# Interface edits in a nanobody against an Actinomycetes redoxin family protein

Target, a redoxin family protein from Actinomycetes: MSLRAVSTLVAGAVLVLTGCSTGVADGDSEGSEGSTGDGSTGSVATPPETDLAFTAETLDGSPFDGETLAGRPAVLWFWAPWCPTCRAQAPGVSRLAEQYDGQVSVVGVGGLADEGDIRDFAVQVDGPTHLIDEDGEVWRHFGVTAQSTYLVLDADGGVVAEGYLDDHVLADKVEGLVG

Starting nanobody, numbered sequentially: QVQLVESGGGLVQAGGSLRLSCAASGNILGIDSMGWYRQTPGSQRELVATIIGFGTNSAGNTNYVDSVKGRFTISGDNAKNTVYLQMSSLKPEDTAVYYCNLKLHKPKSGDEIDYWGQGTQVTVSS

This is the structural model for those sequences.
Amino acid sequence: MSLRAVSTLVAGAVLVLTGCSTGVADGDSEGSEGSTGDGSTGSVATPPETDLAFTAETLDGSPFDGETLAGRPAVLWFWAPWCPTCRAQAPGVSRLAEQYDGQVSVVGVGGLADEGDIRDFAVQVDGPTHLIDEDGEVWRHFGVTAQSTYLVLDADGGVVAEGYLDDHVLADKVEGLVG
Amino acid sequence: QVQLVESGGGLVQAGGSLRLSCAASGNILGIDSMGWYRQTPGSQRELVATIIGFGTNSAGNTNYVDSVKGRFTISGDNAKNTVYLQMSSLKPEDTAVYYCNLKLHKPKSGDEIDYWGQGTQVTVSS
């Protein structure tokens, strides 16, 4: 006799979506993990390279060419205006953008909301280049499915980290890429 | 459509270990968190652990109920859309049905949606 109770999942609305996140990198083989940020330990595989061939609109209404990120480390920050974690990340992202101005591209990608809400949040966060991604094209391009996500790229477009990072962890990874 | 499939439950002696897995599939956008809850008959479903933001070189941000801290570890594998609950030093009071949870926010509105797995039984014998 099964002792498994049938779940009484009376969650909120059921959302059925088509569409698929595409990973920003192919599968990889890596050596060790842990605190080894620099030099990637000379592992068996190089970091997967991300595709920077995208376009977007900046907060100022200017076109943004993703290819301009090539040749320099980058931090892409994917956020939504209703996201409390994203609001908590904003001061740290601003500080990084100021600290590494001219050395690291710090780009905010606002999404998962109406354009007006995205713009209202973005104007409160100084430092990053802000992309307004109401339709989710940039999010989809990088296969990002969660707000409060960082994508940290080295100068060759290799994926150094992806996901949530505490402020000091993000700062350490960026420092390792510059120095 | 979002589906969550749990595995890894079973019967284990007190002090033993189990590893639960939850594979998420479907069009998943706006993830707030993934996690594990547990429930015994006649009780409310209790939070066990949550995780957000795991990925390449990121362990994510985790949270645990006090009764499992130091014994349970939640982790994830972004490439497999899977979260794990490593349970060690199991006690009879850990006996429950364990449910995987995925919490999303709808784009635009930000309204919360919860998805739940069917549950997997964990039984810890003394």
């Amino acid at each position: 006799m099964s002792l498994r109770a049938v779940s009484t999942l009376v969650a909120g609305a059921v959302l059925v979506l088509t569409g698929c996140s595409t990973g920003v990198a192919d599968g990889d083989s890596e050596g060790s993990e842990g605190s080894t940020g620099d030099g990637s330990t000379g592992s068996v595989a190089t970091p997967p390279e991300t595709d920077l061939a995208f376009t977007a609109e900046t907060l100022d209404g200017s076109p943004f060419d993703g290819e301009t990120l090539a040749g320099r480390p980058a931090v892409l920050w994917f956020w939504a205006p209703w996201c409390p974690t994203c609001r908590a990340q904003a001061p740290g992202v601003s500080r990084l953008a100021e600290q590494y101005d001219g050395q690291v591209s710090v780009v905010g990608v606002g999404g998962l909301a109406d354009e007006g809400d995205i713009r209202d949040f973005a104007v409160q966060v100084d430092g990053p280049t802000h992309l307004i991604d109401e339709d989710g094209e940039v999010w989809r391009h990088f296969g990002v499915t969660a707000q409060s996500t960082y994508l940290v790229l080295d100068a060759d477009g290799g994926v150094v980290a992806e996901g949530y990072l505490d402020d000091h962890v993000l700062a350490d990874k960026v420092e390792g890429l510059v120095g | 459509q979002v589906q969550l499939v749990e595995s890894g439950g079973g019967l284990v002696q007190a002090g033993g270990s189990l590893r639960l897995s939850c594979a998420a599939s479907g069009n998943i956008l706006g993830i707030d968190s993934m996690g594990w809850y547990r429930q015994t008959p006649g009780s409310q479903r209790e939070l066990v652990a949550t995780i957000i933001g795991f990925g390449t070189n990121s362990a994510g941000n985790t949270n645990y109920v006090d009764s499992v801290k130091g014994r349970f570890t939640i982790s994830g594998d972004n490439a497999k859309n899977t979260v794990y609950l490593q349970m060690s030093s199991l006690k009879p009071e850990d006996t429950a049905v364990y449910y995987c949870n995925l919490k999303l926010h709808k784009p635009k509105s930000g309204d919360e949606i919860d998805y739940w797995g069917q549950g997997t039984q964990v039984t810890v014998s003394s």

All structures and binding effects were computed rather than measured and should be read as predictions.

## The CDR1 and CDR2 loops

Step 1 introduced p.Asp32Gln in CDR1, where the aspartate had only grazed target Gln147. The edit was annotated as a probable gain in predicted binding and was carried forward. Gln32 remained just as peripheral, but the pose shifted: binder Ile52 met target Ala146, while binder Lys108 lost contacts along target Leu112 to Asp114. These changes offered no clear explanation.

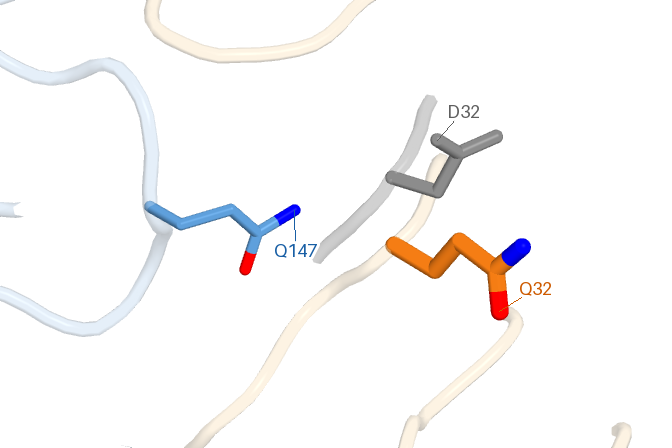
The p.Asp32Gln edit near target Gln147, with the old side chain gray, the new one orange and the target blue. The close-ups each come from a single predicted structure, whose polar contacts are dashed; the text goes by what most predictions agree on, which may be fewer bonds.

Step 2 made p.Phe54Ile in CDR2, where the phenylalanine had brushed target Glu162. With this edit in place, the nanobody was predicted to bind worse, so Phe54 stayed. Ile54 found no lasting contact, and binder Gly53 lost its backbone hydrogen bond to target Tyr164. Looser CDR2 contact may have outweighed gains in the other loops.

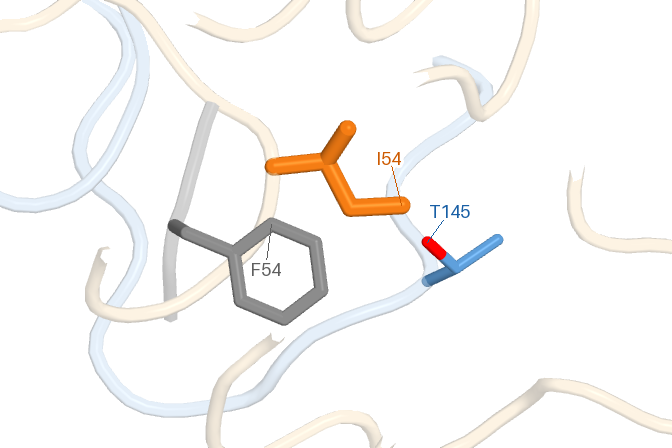
The p.Phe54Ile edit with target Thr145.

Step 3 tested p.Gly55Ser/p.Ser58Arg in CDR2. Gly55 had skimmed target Glu162, while Ser58 had rested on target Gly163 and hydrogen-bonded to the Tyr164 backbone. This form performed far worse than the running best in prediction and was dropped. It could not be placed reliably on the target; lost glycine flexibility or arginine's bulk may have been responsible.

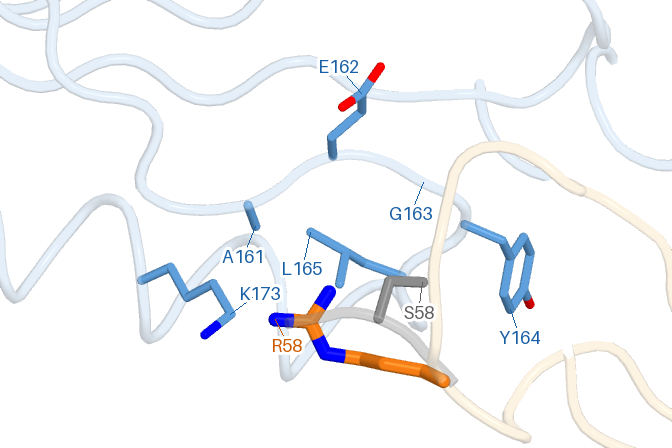
The p.Ser58Arg edit laid onto the earlier pose, with target Ala161 to Leu165 and Lys173.

## Contacts across the three loops

Step 4 combined p.Gln32Glu/p.Thr56Glu/p.Gly110Ser. Gln32 had grazed target Gln147, Thr56 in CDR2 had lain against target Val159 and bonded backbone to backbone with Glu162, and Gly110 in CDR3 had lacked a steady partner. The prediction indicated a probably better binder, and all three edits were kept. In a shifted pose, Glu32 hydrogen-bonded to target Gln147, Glu56 retained the backbone bond, and Ser110 met target Trp82. Binder Ile28 and Ile31 also settled against target Thr145. The added contacts plausibly helped, although no single edit could be credited.

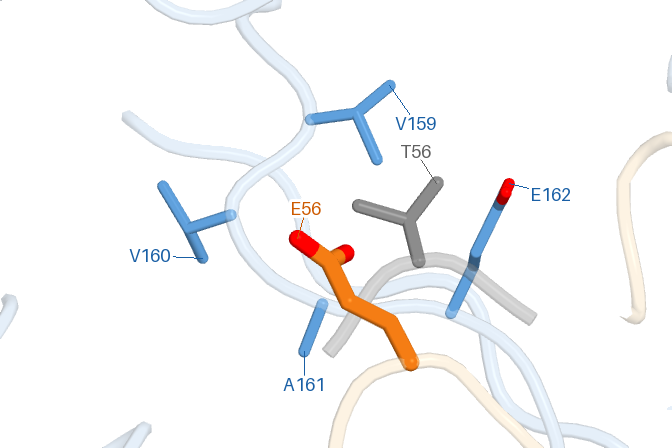
The p.Thr56Glu edit with target Val159 to Glu162.

Step 5 applied p.Gly30Tyr/p.Ile31Leu/p.Ser110Leu. In CDR1, Gly30 and Ile31 had paired with the target Thr145 backbone, and Ile31 had also packed against that residue and bonded to Gln147. Ser110 had leaned on target Trp82. With these edits, expected binding was far worse, and none was retained. No dependable pose emerged, perhaps because larger or differently branched side chains disturbed the backbone pairing.

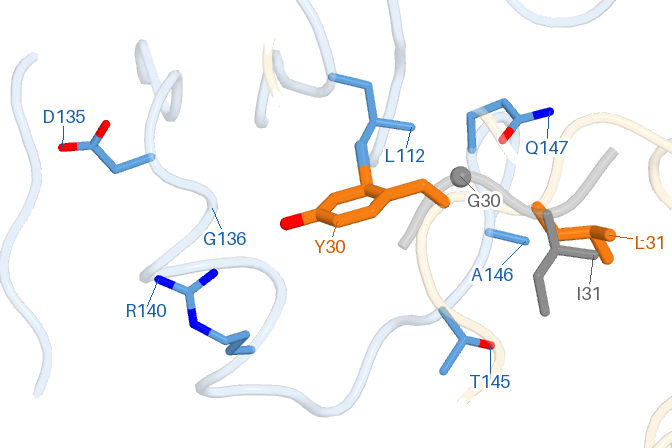
The p.Gly30Tyr/p.Ile31Leu edits with target residues including Leu112, Thr145 and Gln147.

Step 6 made p.Leu29Val in CDR1, shortening a side chain that had nestled against target Leu112 and Trp139. The valine form performed far worse than the running best in the model and was discarded. Val29 reached target Leu112 and Thr145 but not Trp139. As the pose moved, binder Ile28 and Ile31 lost their packing on Thr145, and binder Glu32 its bond to Gln147. Leucine's reach into this hydrophobic patch probably positioned the whole loop.

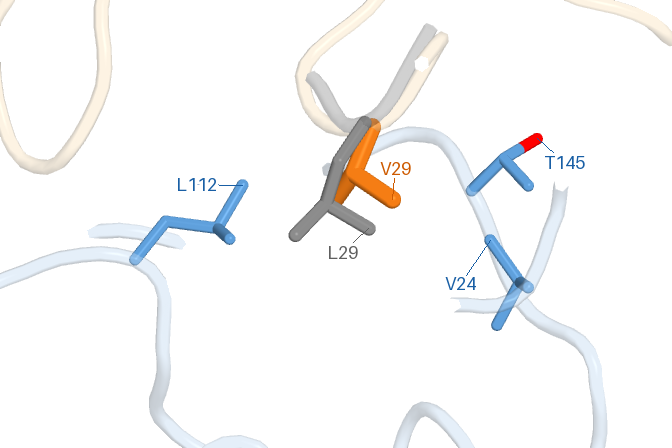
The p.Leu29Val edit, with the old binder laid onto the new pose, and target Val24, Leu112 and Thr145.

Step 7 introduced p.Leu29Asp/p.Gly55Arg. Leu29 had contacted target Leu112 and Trp139, and Gly55 had skirted target Glu162 to Tyr164. The pair was annotated as probably far worse for predicted binding and was set aside. No reliable pose was found. A carboxylate in a hydrophobic patch was a likely liability, though the arginine could also have contributed.

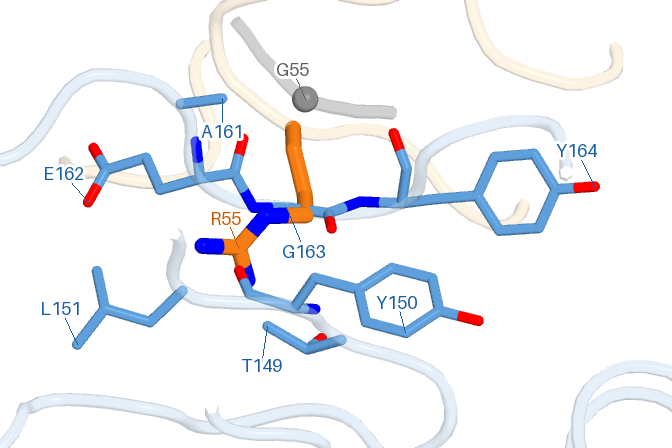
The p.Gly55Arg edit laid onto the earlier pose, with target Thr149 to Leu151 and Ala161 to Tyr164.

## The CDR2 and CDR3 loops

Step 8 repeated p.Phe54Ile, with Phe54 now lightly touching target Gly163 and Tyr164. With isoleucine in place, predicted binding was about the same, and the running best stood. Ile54 gained a backbone hydrogen bond to target Tyr164, while binder Glu56 exchanged target Glu162 for Tyr164, Leu165 and Lys173. The contrast with step 2 suggested that this edit's effect depended on the surrounding sequence.

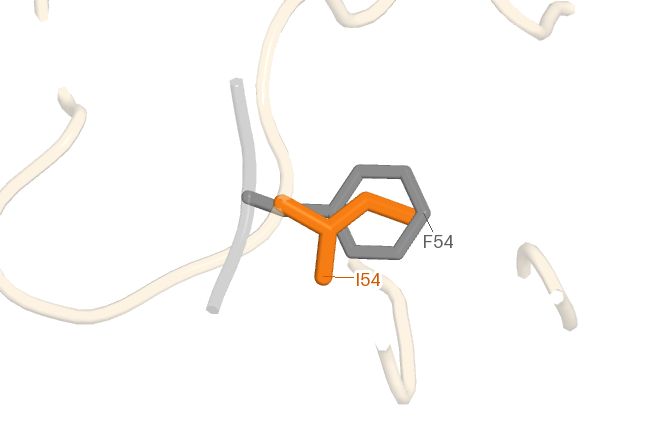
The p.Phe54Ile edit, with the old binder laid onto the new pose.

Step 9 tested p.Gly53His/p.Ser58Gly in CDR2. Gly53 had scarcely reached target Tyr164, whereas Ser58 had packed against it. This form was predicted to outperform the running best and replaced it. His53 lay against target Thr85 and Tyr164, Gly58 had no stable contact, and binder Glu56 traded its backbone bond with target Glu162 for a salt bridge to Lys173. The imidazole ring plausibly supplied packing that glycine could not, but added flexibility at position 58 may also have mattered.

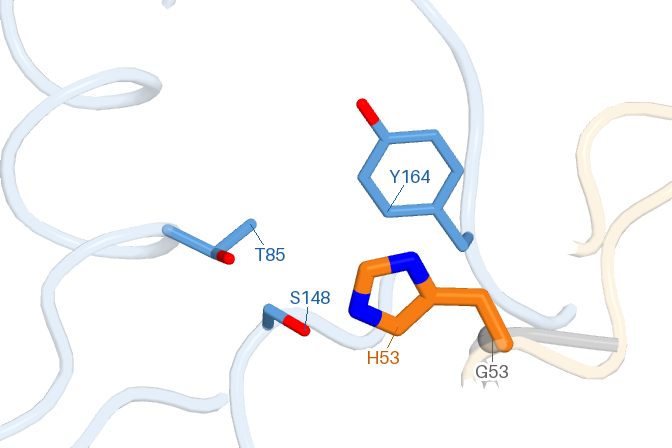
The p.Gly53His edit, with the old binder laid onto the new pose, and target Thr85, Ser148 and Tyr164.

Step 10 applied p.Asn57Gly/p.Lys108Tyr. Asn57 in CDR2 had grazed target Val169, and Lys108 in CDR3 had packed against target Ala113 and Glu134, forming salt bridges with Glu134 and Asp135. The computed result was probably a far worse binder, which was not kept. Tyr108 packed in the same region and hydrogen-bonded to the Glu134 backbone, while Gly57 stayed marginal. Losing the positive charge beside this acidic pair was a likely cause, although the edits were not separated.

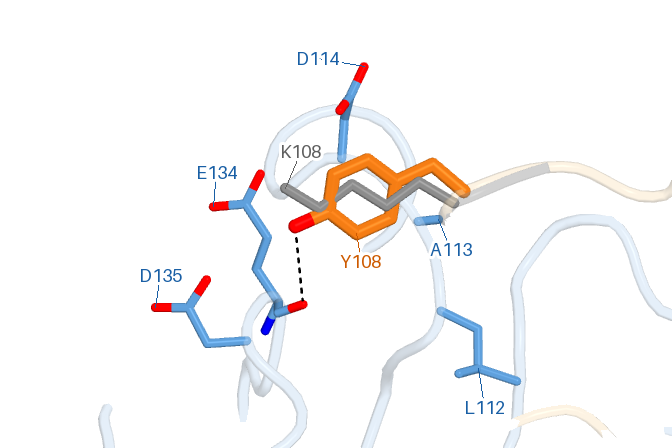
The p.Lys108Tyr edit, with the old binder laid onto the new pose, and target Leu112 to Asp114, Glu134 and Asp135.

Step 11 made p.Phe54Leu, where the phenylalanine had only skimmed target Glu162 to Tyr164. With leucine in place, the nanobody was predicted to bind better, and the edit was adopted. Leu54 bonded backbone to backbone with target Tyr164, and binder His53 gained a hydrogen bond to target Thr85, although framework Asn81 lost its packing on target Thr145. Because isoleucine had made the same backbone bond without benefit in step 8, better seating of the neighboring His53 may have contributed.

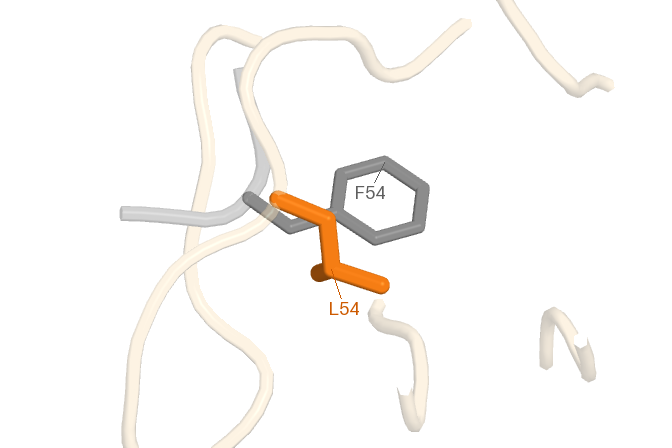
The p.Phe54Leu edit in close-up.

## CDR1 and its neighboring loops

Step 12 combined p.Leu29Thr/p.Ile31Phe/p.Gly55Ser. Leu29 had rested on target Leu112 and Trp139, Ile31 had held target Thr145 and Gln147, and Gly55 had brushed target Glu162 and Tyr164. This form fared far worse than the running best in prediction and was rejected. Its placement was uncertain. Threonine, short and β-branched like valine, may have repeated the defect of step 6, but the other edits could not be excluded.

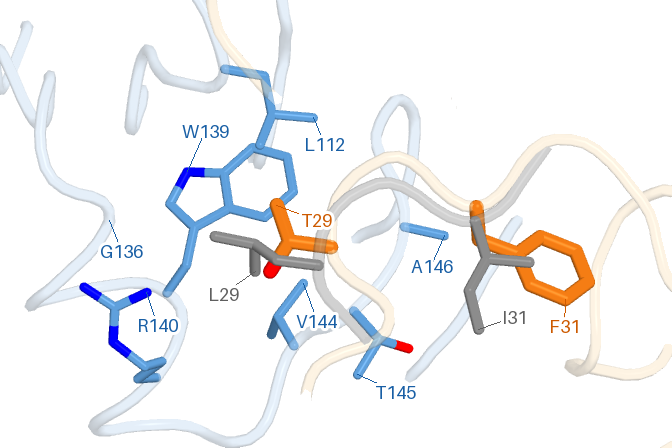
The p.Leu29Thr/p.Ile31Phe edits laid onto the earlier pose, with target residues including Leu112, Trp139 and Thr145.

Step 13 introduced p.Glu32Asp/p.Leu54Phe/p.Ser110Pro. Glu32 by then only grazed target Gln147, Leu54 had bonded to the target Tyr164 backbone, and Ser110 had contacted target Trp82. The set was annotated as probably far worse for modeled binding and was dropped. Asp32 and Pro110 kept similar contacts, but Phe54 lacked the Tyr164 bond, and binder Ser109 lost its backbone bond to target Leu112. Reversing step 11 and stiffening CDR3 with proline may both have been costly.

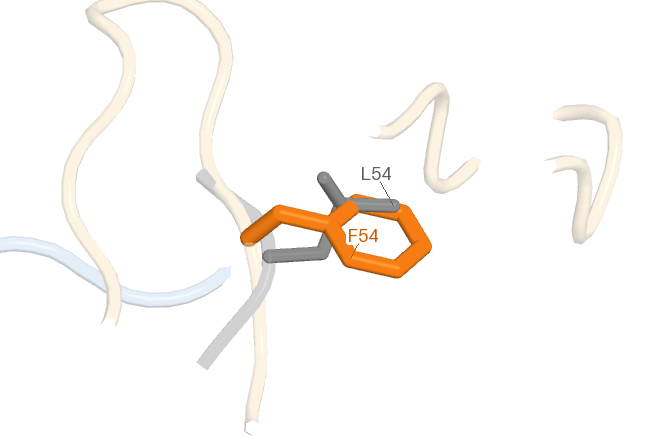
The p.Leu54Phe edit in close-up.

Step 14 tested p.Leu29Phe/p.Gly30Thr/p.Ser109Ile. Leu29 had sat against target Leu112 and Trp139, while Gly30 and Ser109 had made backbone bonds to target Thr145 and Leu112, respectively. With these edits, the nanobody was expected to bind far worse, and the running best stood. No trustworthy pose resulted, possibly because the larger side chains crowded places where the backbones had approached closely.

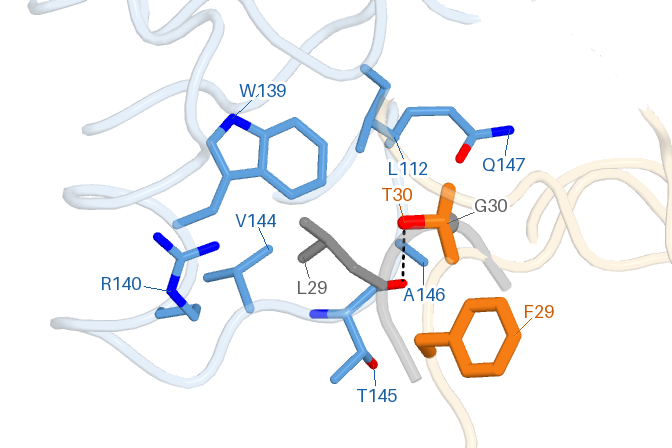
The p.Leu29Phe/p.Gly30Thr edits with target residues including Leu112, Trp139 and Thr145.

Step 15 applied p.Leu29Asp/p.Ile31Arg, replacing the residues that had packed against target Leu112, Trp139 and Thr145. This form was predicted to perform far worse than the running best and was discarded. It could not be positioned with confidence. Charged groups are costly to remove from water and probably suited these packed positions poorly.

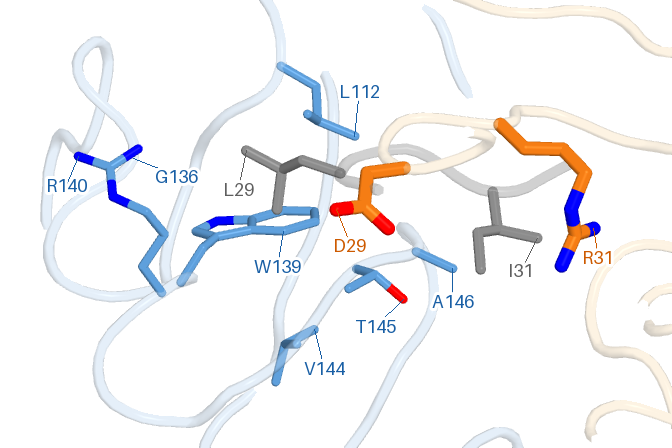
The p.Leu29Asp/p.Ile31Arg edits with target residues including Leu112, Trp139 and Arg140.

Step 16 made p.Ile31Val. Ile31 had packed against target Thr145 and used its backbone to bond with Thr145 and Gln147. The prediction indicated a probably neutral change, so Ile31 stayed. Val31 preserved these contacts despite a shifted pose, suggesting that a smaller β-branched hydrophobic residue sufficed.

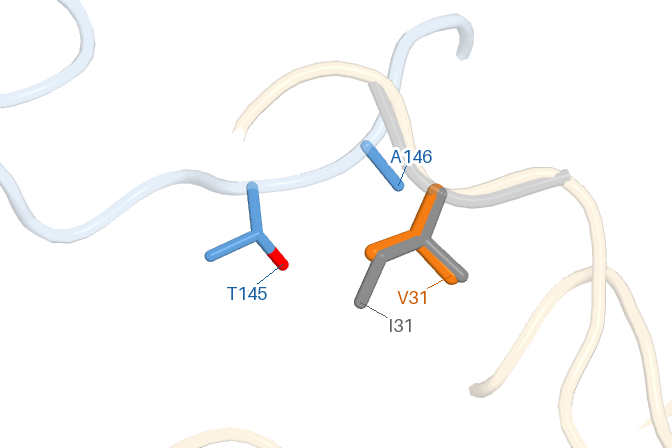
The p.Ile31Val edit with target Thr145 and Ala146.

Step 17 introduced p.Gly30Leu/p.Ile31Glu at the residues that had paired with the target Thr145 backbone. With both in place, predicted binding was far worse, and neither was kept. No convincing pose was obtained. Bulk at position 30, charge at position 31, or both may have prevented the pairing.

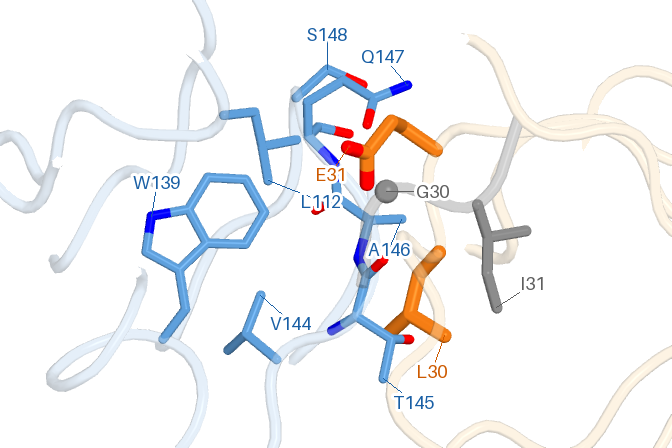
The p.Gly30Leu/p.Ile31Glu edits laid onto the earlier pose, with target Leu112, Trp139 and Val144 to Ser148.

## The whole interface

The overall best design came from step 11 and differed from the start by p.Asp32Glu/p.Gly53His/p.Phe54Leu/p.Thr56Glu/p.Ser58Gly/p.Gly110Ser. It was predicted to bind far better than the starting nanobody, with a confidently modeled interface.

Final sequence: QVQLVESGGGLVQAGGSLRLSCAASGNILGIESMGWYRQTPGSQRELVATIIHLGENGAGNTNYVDSVKGRFTISGDNAKNTVYLQMSSLKPEDTAVYYCNLKLHKPKSSDEIDYWGQGTQVTVSS

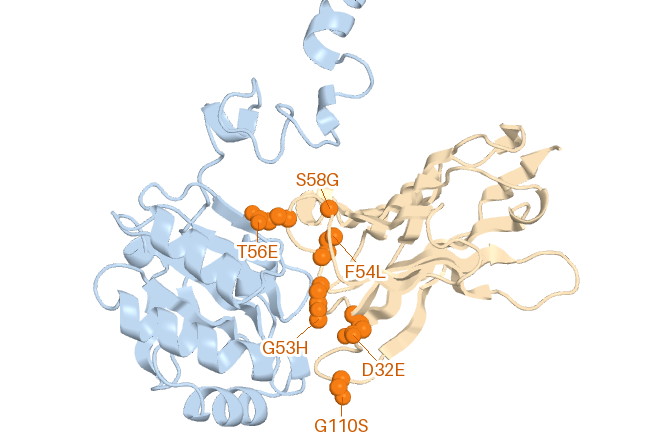
The final complex, with the target pale blue, the binder pale orange and side chains that differ from the start as orange spheres.

In CDR1, the predictions favored Leu29 against target Leu112 and Trp139, followed by Gly30 and isoleucine or valine at position 31, paired with the target Thr145 backbone. In CDR2, they favored His53 against target Thr85 and Tyr164, Leu54 at the Tyr164 backbone, and an acidic residue 56 facing target Lys173. In CDR3, the favored design held positively charged Lys108 beside target Glu134 and Asp135, Ser109 at the target Leu112 backbone, and His105 and Ser110 against target Trp82.

The predictions most directly disfavored shortening binder Leu29. They also disfavored designs that replaced binder Gly30 or Gly55, placed charges or aromatic rings at positions 29 or 31, or removed the charge at 108, although those changes were tested only alongside other edits.